Variants of a 90-Residue Minibinder for a DUF5615 Domain-Containing Protein

The target is a bacterial DUF5615 domain-containing protein.

Target sequence: MHLLVDQNIPPQVADELVTLRYQASHVGRLGMARADDSEIIRYAEVHRMVLVTQDLGIALKMPQRHFGLITLRKVPVPQMATAISDMLQDLAAAGISLENAFITIEPGRYRLHAP

Starting binder sequence: MKVSEREIARIEELMQAMLRRAKRDDDADAVGVLYTFNQRLPEAIARGTLDAEEIEDMMEEAIENDDRLEDEEERKRTLRRAIRELIRAL

Predicted structure:
């Protein structure tokens, strides 16, 4: 699993995800700081990455097939990596795939929206 | 019934209007309903099955299939409000 962290999330969140043993890349460090949503989505498809963002609107731009979209809302920056990790562990324990899923994370909870 | 290009364009306009409202209100549950509907829309268009009743059925089915999370009653209220707004605009 490889997480692609959008420009609207600080790069240190990607660093913290790496310390938690996930593969994570930040769009700003890939030279994509000014990439639009379609460019970021296409990059994630080509590289088989899960998108991580704070933007709700990108959900309606996702193709029918993708590797997952995680949107954080109102989660303080120091808690973002842990919130993502806790959610990913829950899904792994339940045998639930992120494929084609849209997940919203808020303080203390998450919701999965499947096709 | 066959869905025309005009009807598809109108559905897309209504989806964008509902998305703008959900973003303004920071309503992630409403965006989730729109996501599930949007993911199913191409198949429904190909089958020609897009009237108000079918849209309501697709949205209610999306609610029922997304039952792995707690707080379903509040979520259902939010989703039904979004569905009613979409249907009224058709």
């Amino acid at each position: 699993m490889h997480l692609l962290v959008d420009q609207n999330i600080p790069p240190q969140v990607a660093d913290e995800l790496v310390t938690l043993r996930y593969q994570a890349s930040h769009v700003g460090r890939l030279g994509m700081a000014r990439a639009d949503d379609s460019e970021i989505i296409r990059y994630a498809e080509v590289h088989r990455m899960v998108l991580v963002t704070q933007d709700l609107g990108i959900a309606l731009k996702m193709p029918q097939r993708h590797f997952g979209l995680i949107t954080l809302r109102k989660v303080p920056v120091p808690q973002m990596a842990t919130a993502i990790s806790d959610m990913l562990q829950d899904l792994a324990a339940a045998g639930i795939s992120l494929e084609n899923a849209f997940i919203t994370i808020e303080p203390g909870r998450y919701r999965l929206h499947a096709p | 019934m066959k869905v025309s290009e005009r009807e598809i364009a109108r559905i897309e306009e209504l989806m964008q209007a509902m998305l703008r409202r959900a973003k303004r209100d920071d309503d992630a549950d409403a965006v989730g309903v729109l996501y599930t509907f949007n993911q199913r829309l191409p198949e429904a268009i190909a089958r020609g099955t897009l009237d108000a009743e079918e849209i309501e059925d697709m949205m209610e089915e999306a609610i029922e299939n997304d039952d792995r999370l707690e707080d379903e009653e509040e979520r259902k209220r939010t989703l039904r409000r979004a569905i009613r707004e979409l249907i009224r605009a058709l």

Everything said here about structure and binding was computed by models, and no experiment has yet tested any of it.

1. The first variant carried two edits in the binder's second helix, D29E and V31I. It was far inferior to the starting design by the score, so the start remained the best design so far. The old contacts survived: residue 29 kept its salt bridge with the target's R111, and residue 31 still lay against the target's L56 and F102. Both new side chains are slightly larger than the old ones, so a lack of spare room may be the reason, but the two edits were not separated.

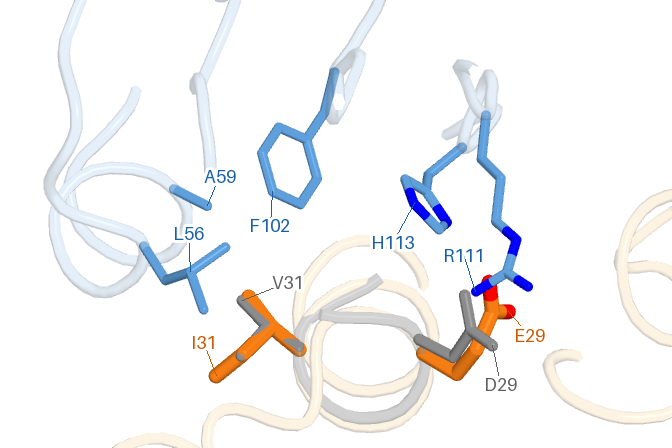
Close-up of D29E and V31I with target residues L56, A59, F102, R111 and H113; the old side chains are gray, the new ones orange and the target's residues blue. Only one of the repeated predictions is pictured each time, with dashes for its possible hydrogen bonds; only those that persist from model to model count as bonds in the text.

2. The next variant combined P42A, near the end of the binder's second helix, with E54A in its third. It came out ahead of the start in the prediction and became the best design so far. Binder residue 42 rested against the target's Q64 both before and after, while residue 54 had no steady contact with the target in either form. Elsewhere, the binder's Q39 lost a backbone hydrogen bond to Q64. The contacts do not explain the gain.

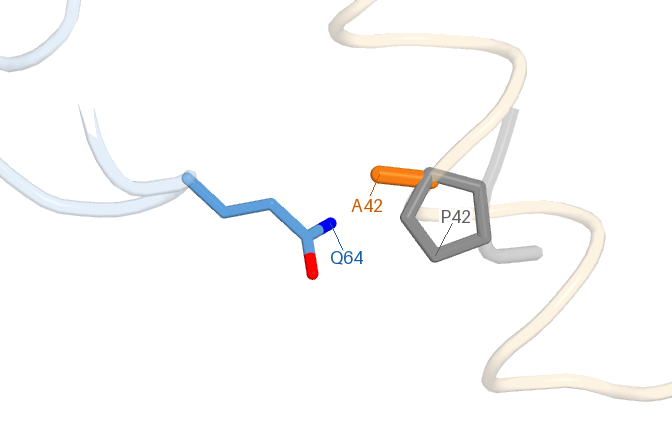
Close-up of P42A beside target residue Q64.

3. Four edits were made together on that design: T36V in the binder's second helix, R68G in a loop, and E72K and L79F in the fourth helix. The variant was favored by the calculation and was carried forward. T36 had used its side chain to hydrogen-bond to the backbone of the target's A114; V36 gave that up and packed against the target's H113 instead. Binder residues 72 and 79 had no steady target contact before or after. R68 had sat near the target's R111, and removing one of two like charges may have helped, though no single edit can be given the credit.

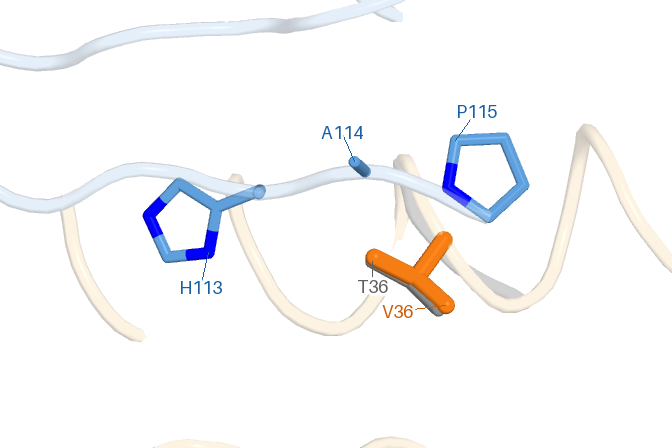
Close-up of T36V with target residues H113, A114 and P115.

4. K23W, in the binder's first helix, was paired with N38S, in its second. This variant was expected to be a far weaker binder than the best design so far, which was kept. K23 had only grazed the target's D55, L56 and G57, whereas W23 settled firmly against L56. At the other position, N38 had packed against the target's L60, and S38 hardly reached it. One possible reason is that tryptophan removed a positive charge from the neighborhood of the acidic D55, but the loss belongs to the pair.

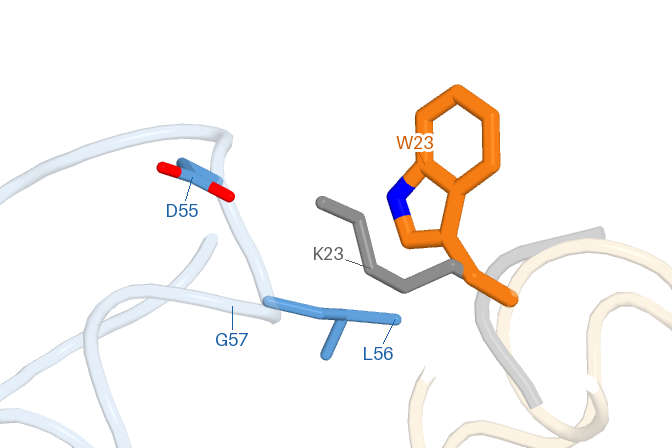
Close-up of K23W with target residues D55, L56 and G57.

5. Another pair, K23R and G32A, put a different basic residue in the first helix and a methyl group on the second. It came out behind the best design so far in the prediction and was not adopted. On paper the edited positions gained: R23 formed a salt bridge with the target's D55 and lay against G57, and A32 packed against the target's F102 and H113, which G32 had only skimmed. Yet the binder's Y35 lost its own packing on H113, and D29 lost a salt bridge with the target's R109. Perhaps even a methyl group at position 32 crowds this area.

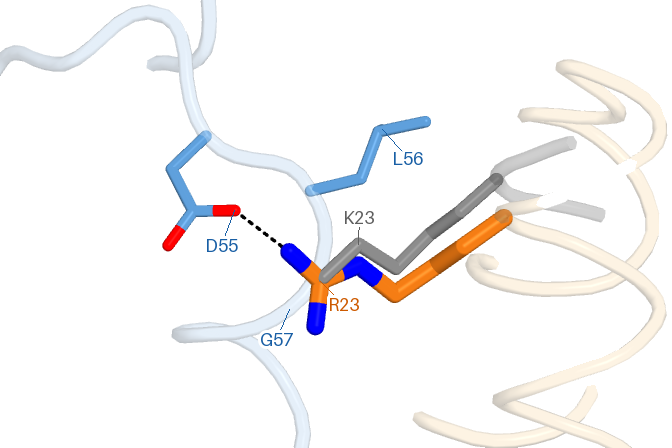
Close-up of K23R with target residues D55, L56 and G57.

6. Q39M, in the binder's second helix, was tried with L69I, in a loop. The variant was inferior by the score, and the best design so far stood. The side chain of Q39 had hydrogen-bonded to the backbone of the target's M62 and P63 while also lying against P115. M39 kept broad contact, touching M62, P63, Q64 and P115, but methionine cannot replace those hydrogen bonds, which may account for the loss. Residue 69 stayed at the margin of the target's R111 in both forms, so its share is unknown.

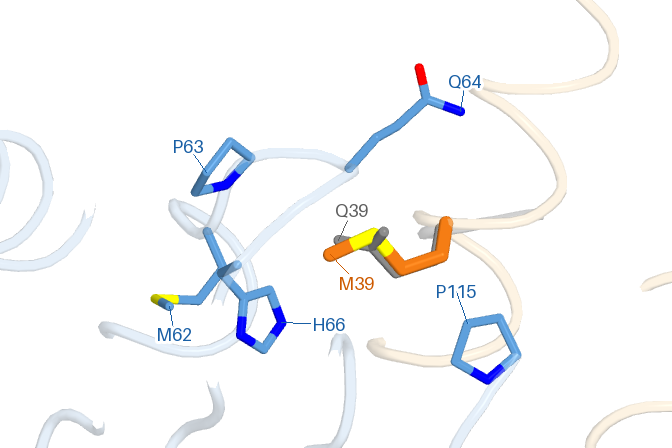
Close-up of Q39M with target residues M62, P63, Q64, H66 and P115.

7. A single edit followed, E7Q in the binder's first helix. It was superior by the score and replaced the best design so far. Position 7 had no steady contact with the target in either form. The changes lay elsewhere: the binder's A28 moved from the target's T104 to L56 and R73, D29 lost its salt bridge with R109, and D67 lost a backbone hydrogen bond to R111. These shifts do not account for the improvement, and the edit's benefit remains unexplained.

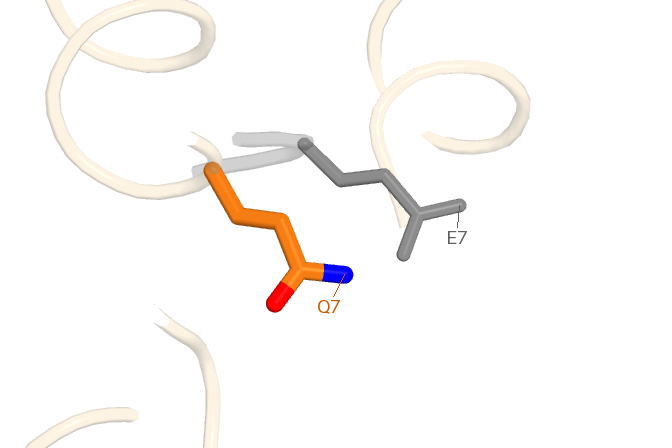
Close-up of E7Q, with the old binder laid onto the new pose; no target residue is close enough to be drawn.

8. D26W changed a binder loop residue, again as a single edit. It was disfavored by the calculation, and the best design so far was retained. D26 had made salt bridges with two basic target residues, R73 and K74, as well as a backbone hydrogen bond to R73. W26 only packed against R73. The binder's M15 gained contact with the target's L60, and D29 regained a salt bridge with R109, but neither made up the difference. The likely reason is the loss of a negative charge facing two positive ones.

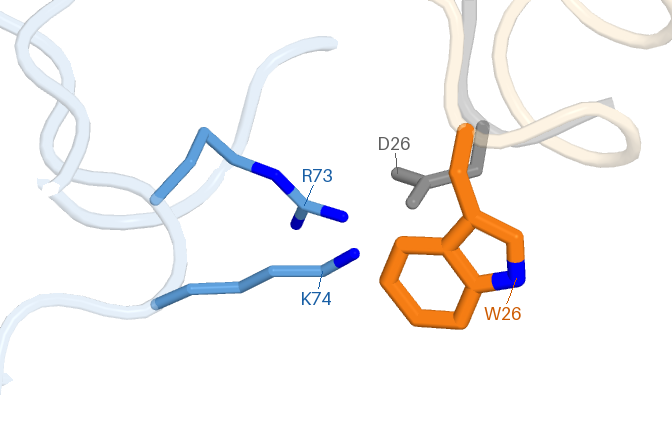
Close-up of D26W with target residues R73 and K74.

9. D26W then returned alongside three edits in the binder's second helix, G32L, A42Q and E43Q. The variant came out far behind the best design so far in the prediction and was dropped. The model could not place this binder reliably on the target, so no new contacts can be read. Before the edits, D26 bridged the target's R73 and K74, G32 lay at the edge of F102 and H113, and residues 42 and 43 were near Q64. The drop was larger than for D26W alone, which suggests that the added edits did harm, though not which of them.

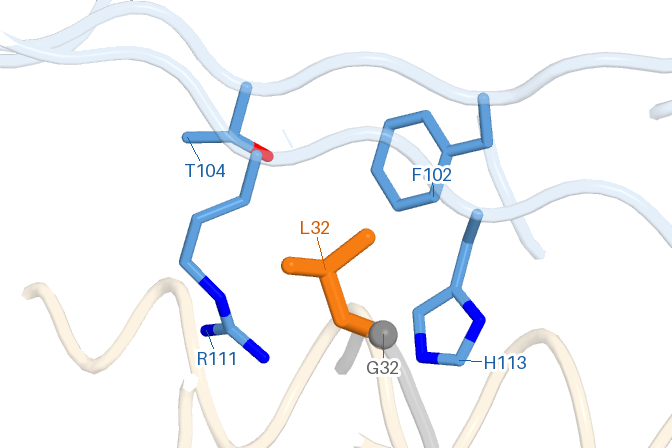
Close-up of G32L with target residues F102, T104, R111 and H113.

10. V36N was a single edit in the middle of the binder's second helix. The variant was expected to be a far weaker binder, so V36 stayed. V36 had packed against the target's H113; N36 made only slight contact with H113, A114 and P115. Neighbors suffered too, as the binder's Y35 lost its packing on H113 and Q39 lost a hydrogen bond to the backbone of M62 and its contact with P115. Asparagine is more polar than valine, and probably a poorer packing partner here.

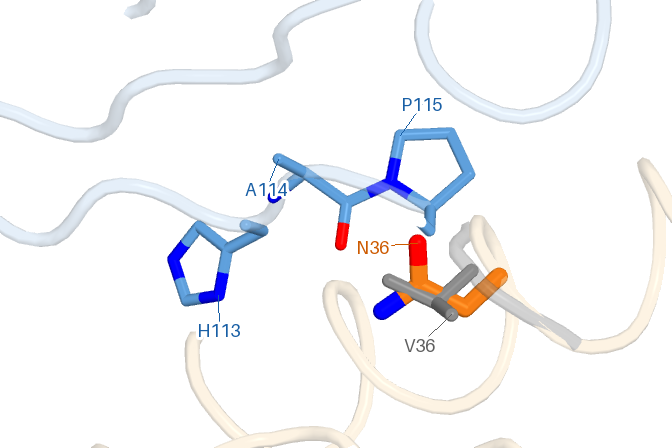
Close-up of V36N with target residues H113, A114 and P115.

11. L19Y, in the binder's first helix, came together with G32A, in its second. By the score this variant was far inferior, and the best design so far was unchanged. L19 had packed against the target's G57 and L60. Y19 lay against A59 and L60 and added a side-chain hydrogen bond to the backbone of L60. A32 packed against H113, while the binder's Y35 again lost that contact and Q39 lost its bond to M62. Both new side chains are larger, so crowding is a fair guess, but the edits cannot be told apart.

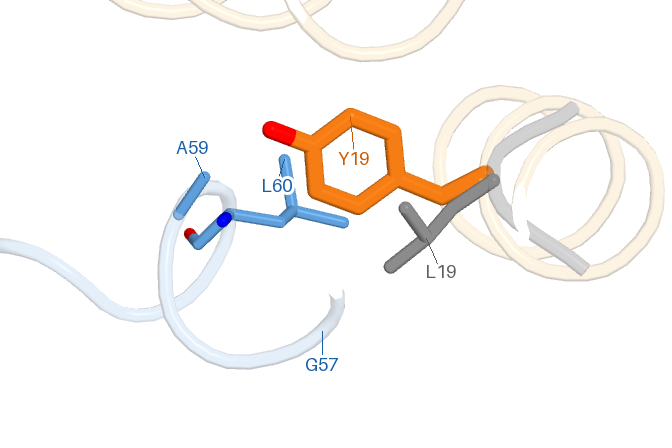
Close-up of L19Y with target residues G57, A59 and L60.

12. E43D shortened an acidic side chain near the end of the binder's second helix. The calculation put it level with the best design so far, which was kept. Both E43 and D43 made only marginal contact with the target's Q64. With so little at stake there, a small change in length would be expected to matter little.

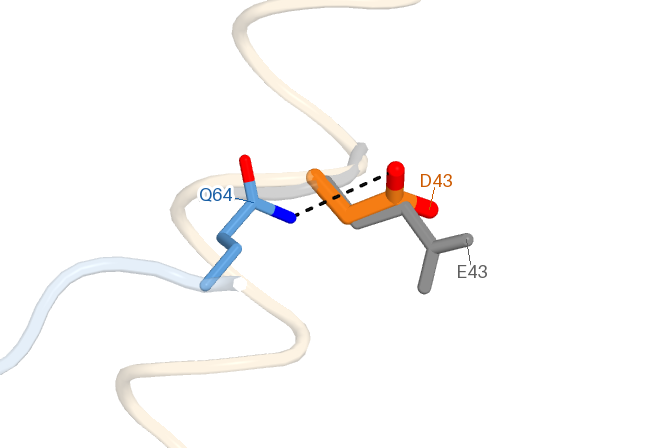
Close-up of E43D with target residue Q64.

13. L34M, in the binder's second helix, was combined with L69D, in a loop. The pair came out behind in the prediction and was not carried forward. L34 had packed against the target's L60, a contact M34 nearly lost. D69 gained a salt bridge with the target's R109, and the binder's D29 formed one as well. The binder's K23, however, lost its contact with G57. The weaker packing on L60 may have outweighed the added charge pairing, though the pair leaves this open.

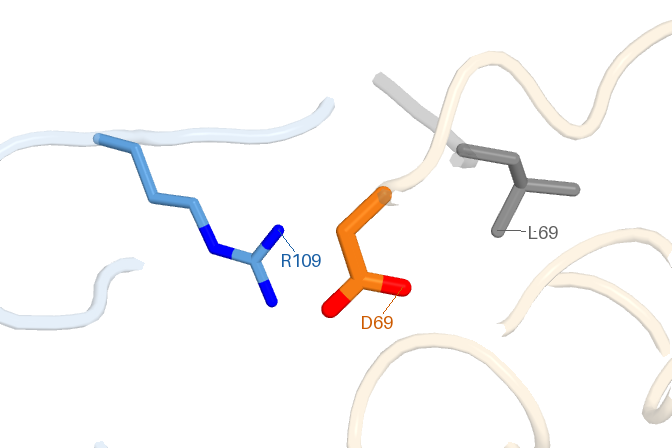
Close-up of L69D with target residue R109, with the old binder laid onto the new pose.

14. G32D placed an acidic side chain on the binder's second helix. This single edit was strongly disfavored by the calculation, and G32 remained. G32 had lain lightly beside the target's F102 and H113. D32 made salt bridges with R73 and K74, but the whole binder sat differently on the target. The larger, charged side chain probably did not fit the original arrangement, and the new charge pairs did not compensate.

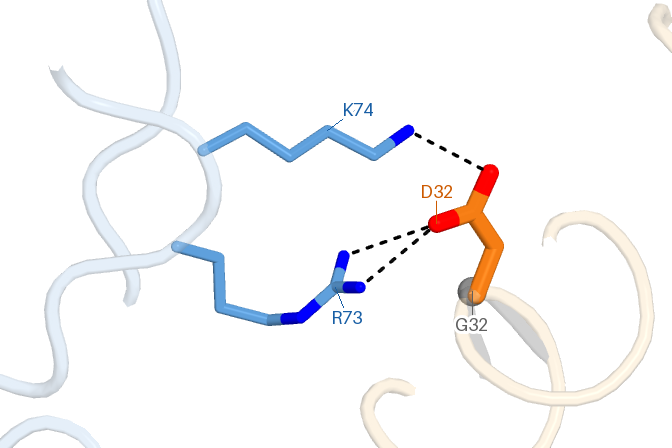
Close-up of G32D with target residues R73 and K74, with the old binder laid onto the new pose.

15. A42S and E43V changed two neighbors on the binder's second helix. The variant was about equal to the best design so far by the score, and was not adopted. Residue 42 stayed at the fringe of the target's Q64 as either alanine or serine. V43 did pack against Q64, where E43 had only brushed it. That extra contact brought no predicted gain, perhaps because Q64 is polar and offers little to a hydrophobic side chain.

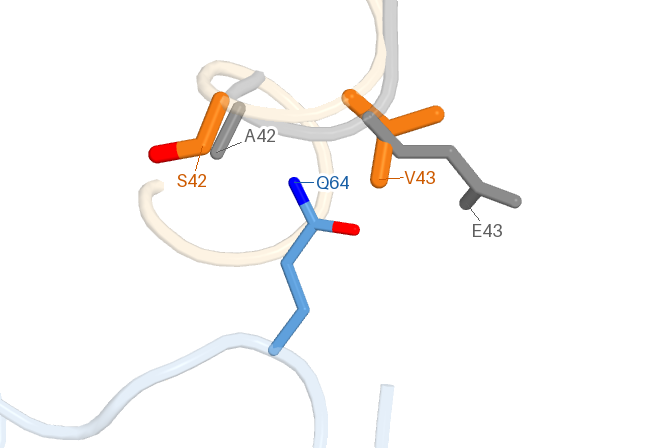
Close-up of A42S and E43V with target residue Q64.

16. N38S was now tested alone in the binder's second helix. It was expected to bind about as well as the best design so far, which stayed in place. N38 had packed against the target's L60, and the smaller S38 scarcely met it, so that contact seems to be worth little. The result also casts suspicion on K23W for the earlier loss of the K23W and N38S pair, although that pair was built on an earlier design.

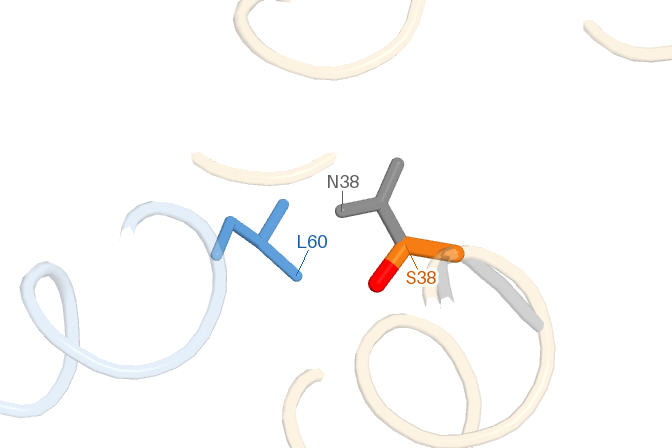
Close-up of N38S with target residue L60.

17. Four edits changed the core of the contact surface at once: L19I and K23F in the binder's first helix, D29F and Y35L in its second. The variant fell far behind in the prediction and was rejected. Beforehand, L19 packed against the target's G57 and L60, K23 bridged D55, and D29 bridged R111. Y35 packed against A59, F102 and H113, and its side chain hydrogen-bonded to H66 and to the backbone of N100. Afterward the model gave no dependable placement. Two charged groups and a polar aromatic one had gone, a plausible reason for the collapse, but the blame cannot be divided.

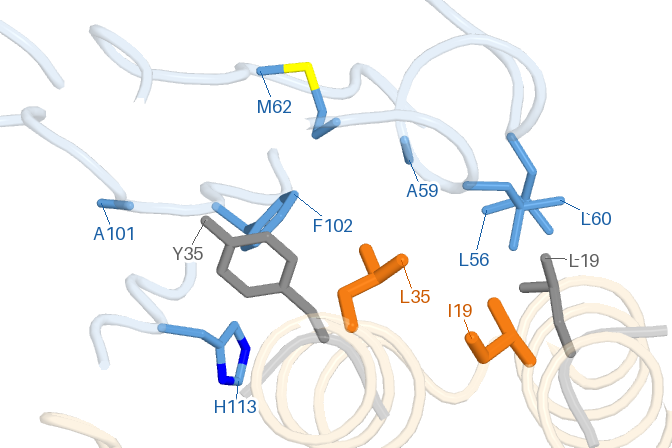
Close-up of L19I and Y35L with target residues L56, A59, L60, M62, A101, F102 and H113.

18. E43R reversed the charge at binder position 43. The calculation showed no real difference, and the best design so far was kept. R43 lay loosely near the target's Q64 and P115, while E43 had approached only Q64. The binder's Y35 also gained contact with P115. Neither target residue is charged, which may be why the reversal hardly registered.

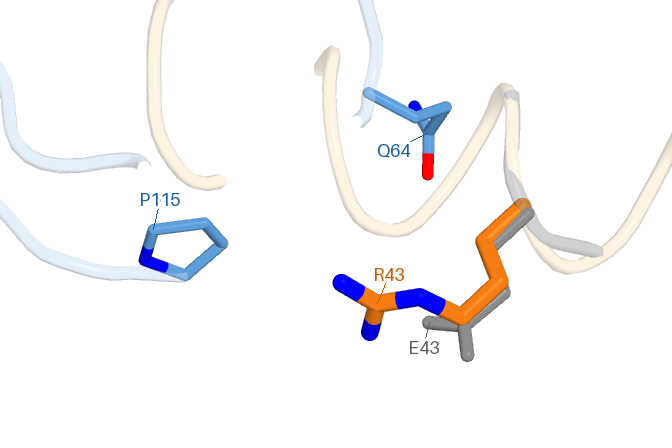
Close-up of E43R with target residues Q64 and P115.

19. E43Y put a large aromatic side chain at the same position. It matched the best design so far by the score, without displacing it. Y43 still met the target's Q64 only in passing, and the binder's K23 lost its packing on G57. The added size found no firm new partner, which is consistent with the flat result.

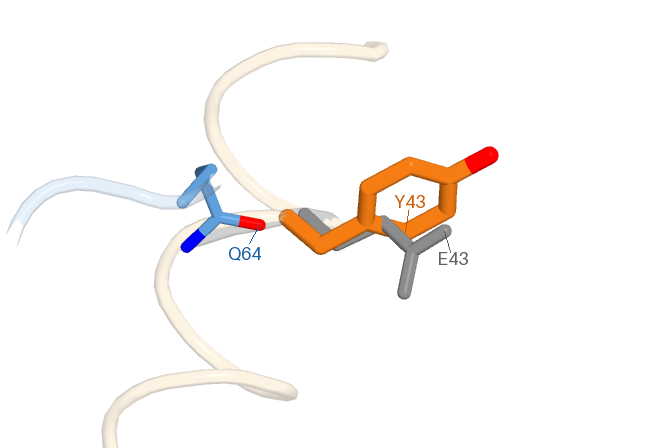
Close-up of E43Y with target residue Q64.

The overall best was therefore the variant that added E7Q. Relative to the start it carries E7Q, T36V, P42A, E54A, R68G, E72K and L79F, and it was far superior by the score.

Final binder sequence: MKVSERQIARIEELMQAMLRRAKRDDDADAVGVLYVFNQRLAEAIARGTLDAEAIEDMMEEAIENDDGLEDKEERKRTFRRAIRELIRAL

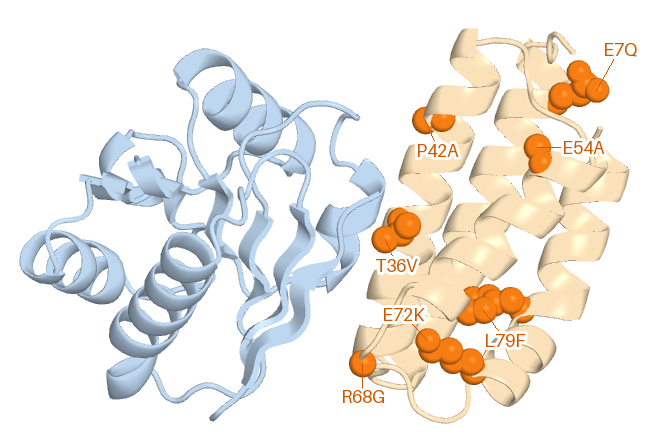
The whole final complex, with the target in pale blue, the binder in pale orange and the side chains that differ from the start shown as orange spheres.

What the predictions favor for this target is a binder whose first two helices and the loop between them carry most of the interface. The clearest lessons come from single edits. Position 26 wants an acidic residue facing the target's R73 and K74, since tryptophan there was worse. Position 36 wants a small hydrophobic side chain against H113, and asparagine was much worse. Position 32 is best left as glycine: aspartate alone was far worse, and alanine and leucine appeared only in losing combinations.

Other lessons are less certain because edits came together. Leucine at 19 and 34, next to L60, and valine at 31, against L56 and F102, were never bettered. The same holds for lysine at 23, near D55, aspartate at 29, paired with R111, glutamine at 39, bonded to the backbone of M62 and P63, and tyrosine at 35, which both packs and hydrogen-bonds. Keeping them is the safer choice.

Position 43 accepted aspartate, arginine and tyrosine alone, and valine beside A42S, so it is a poor place to seek affinity but a free one for other needs. Serine at 38 was also tolerated. What to avoid is filling the space at 32, giving up the acidic group at 26, or counting a new contact as a gain in itself: several losing variants made new salt bridges or packing. Finally, E7Q improved the prediction without touching the target, so positions away from the interface deserve testing too, even when the contacts cannot say why.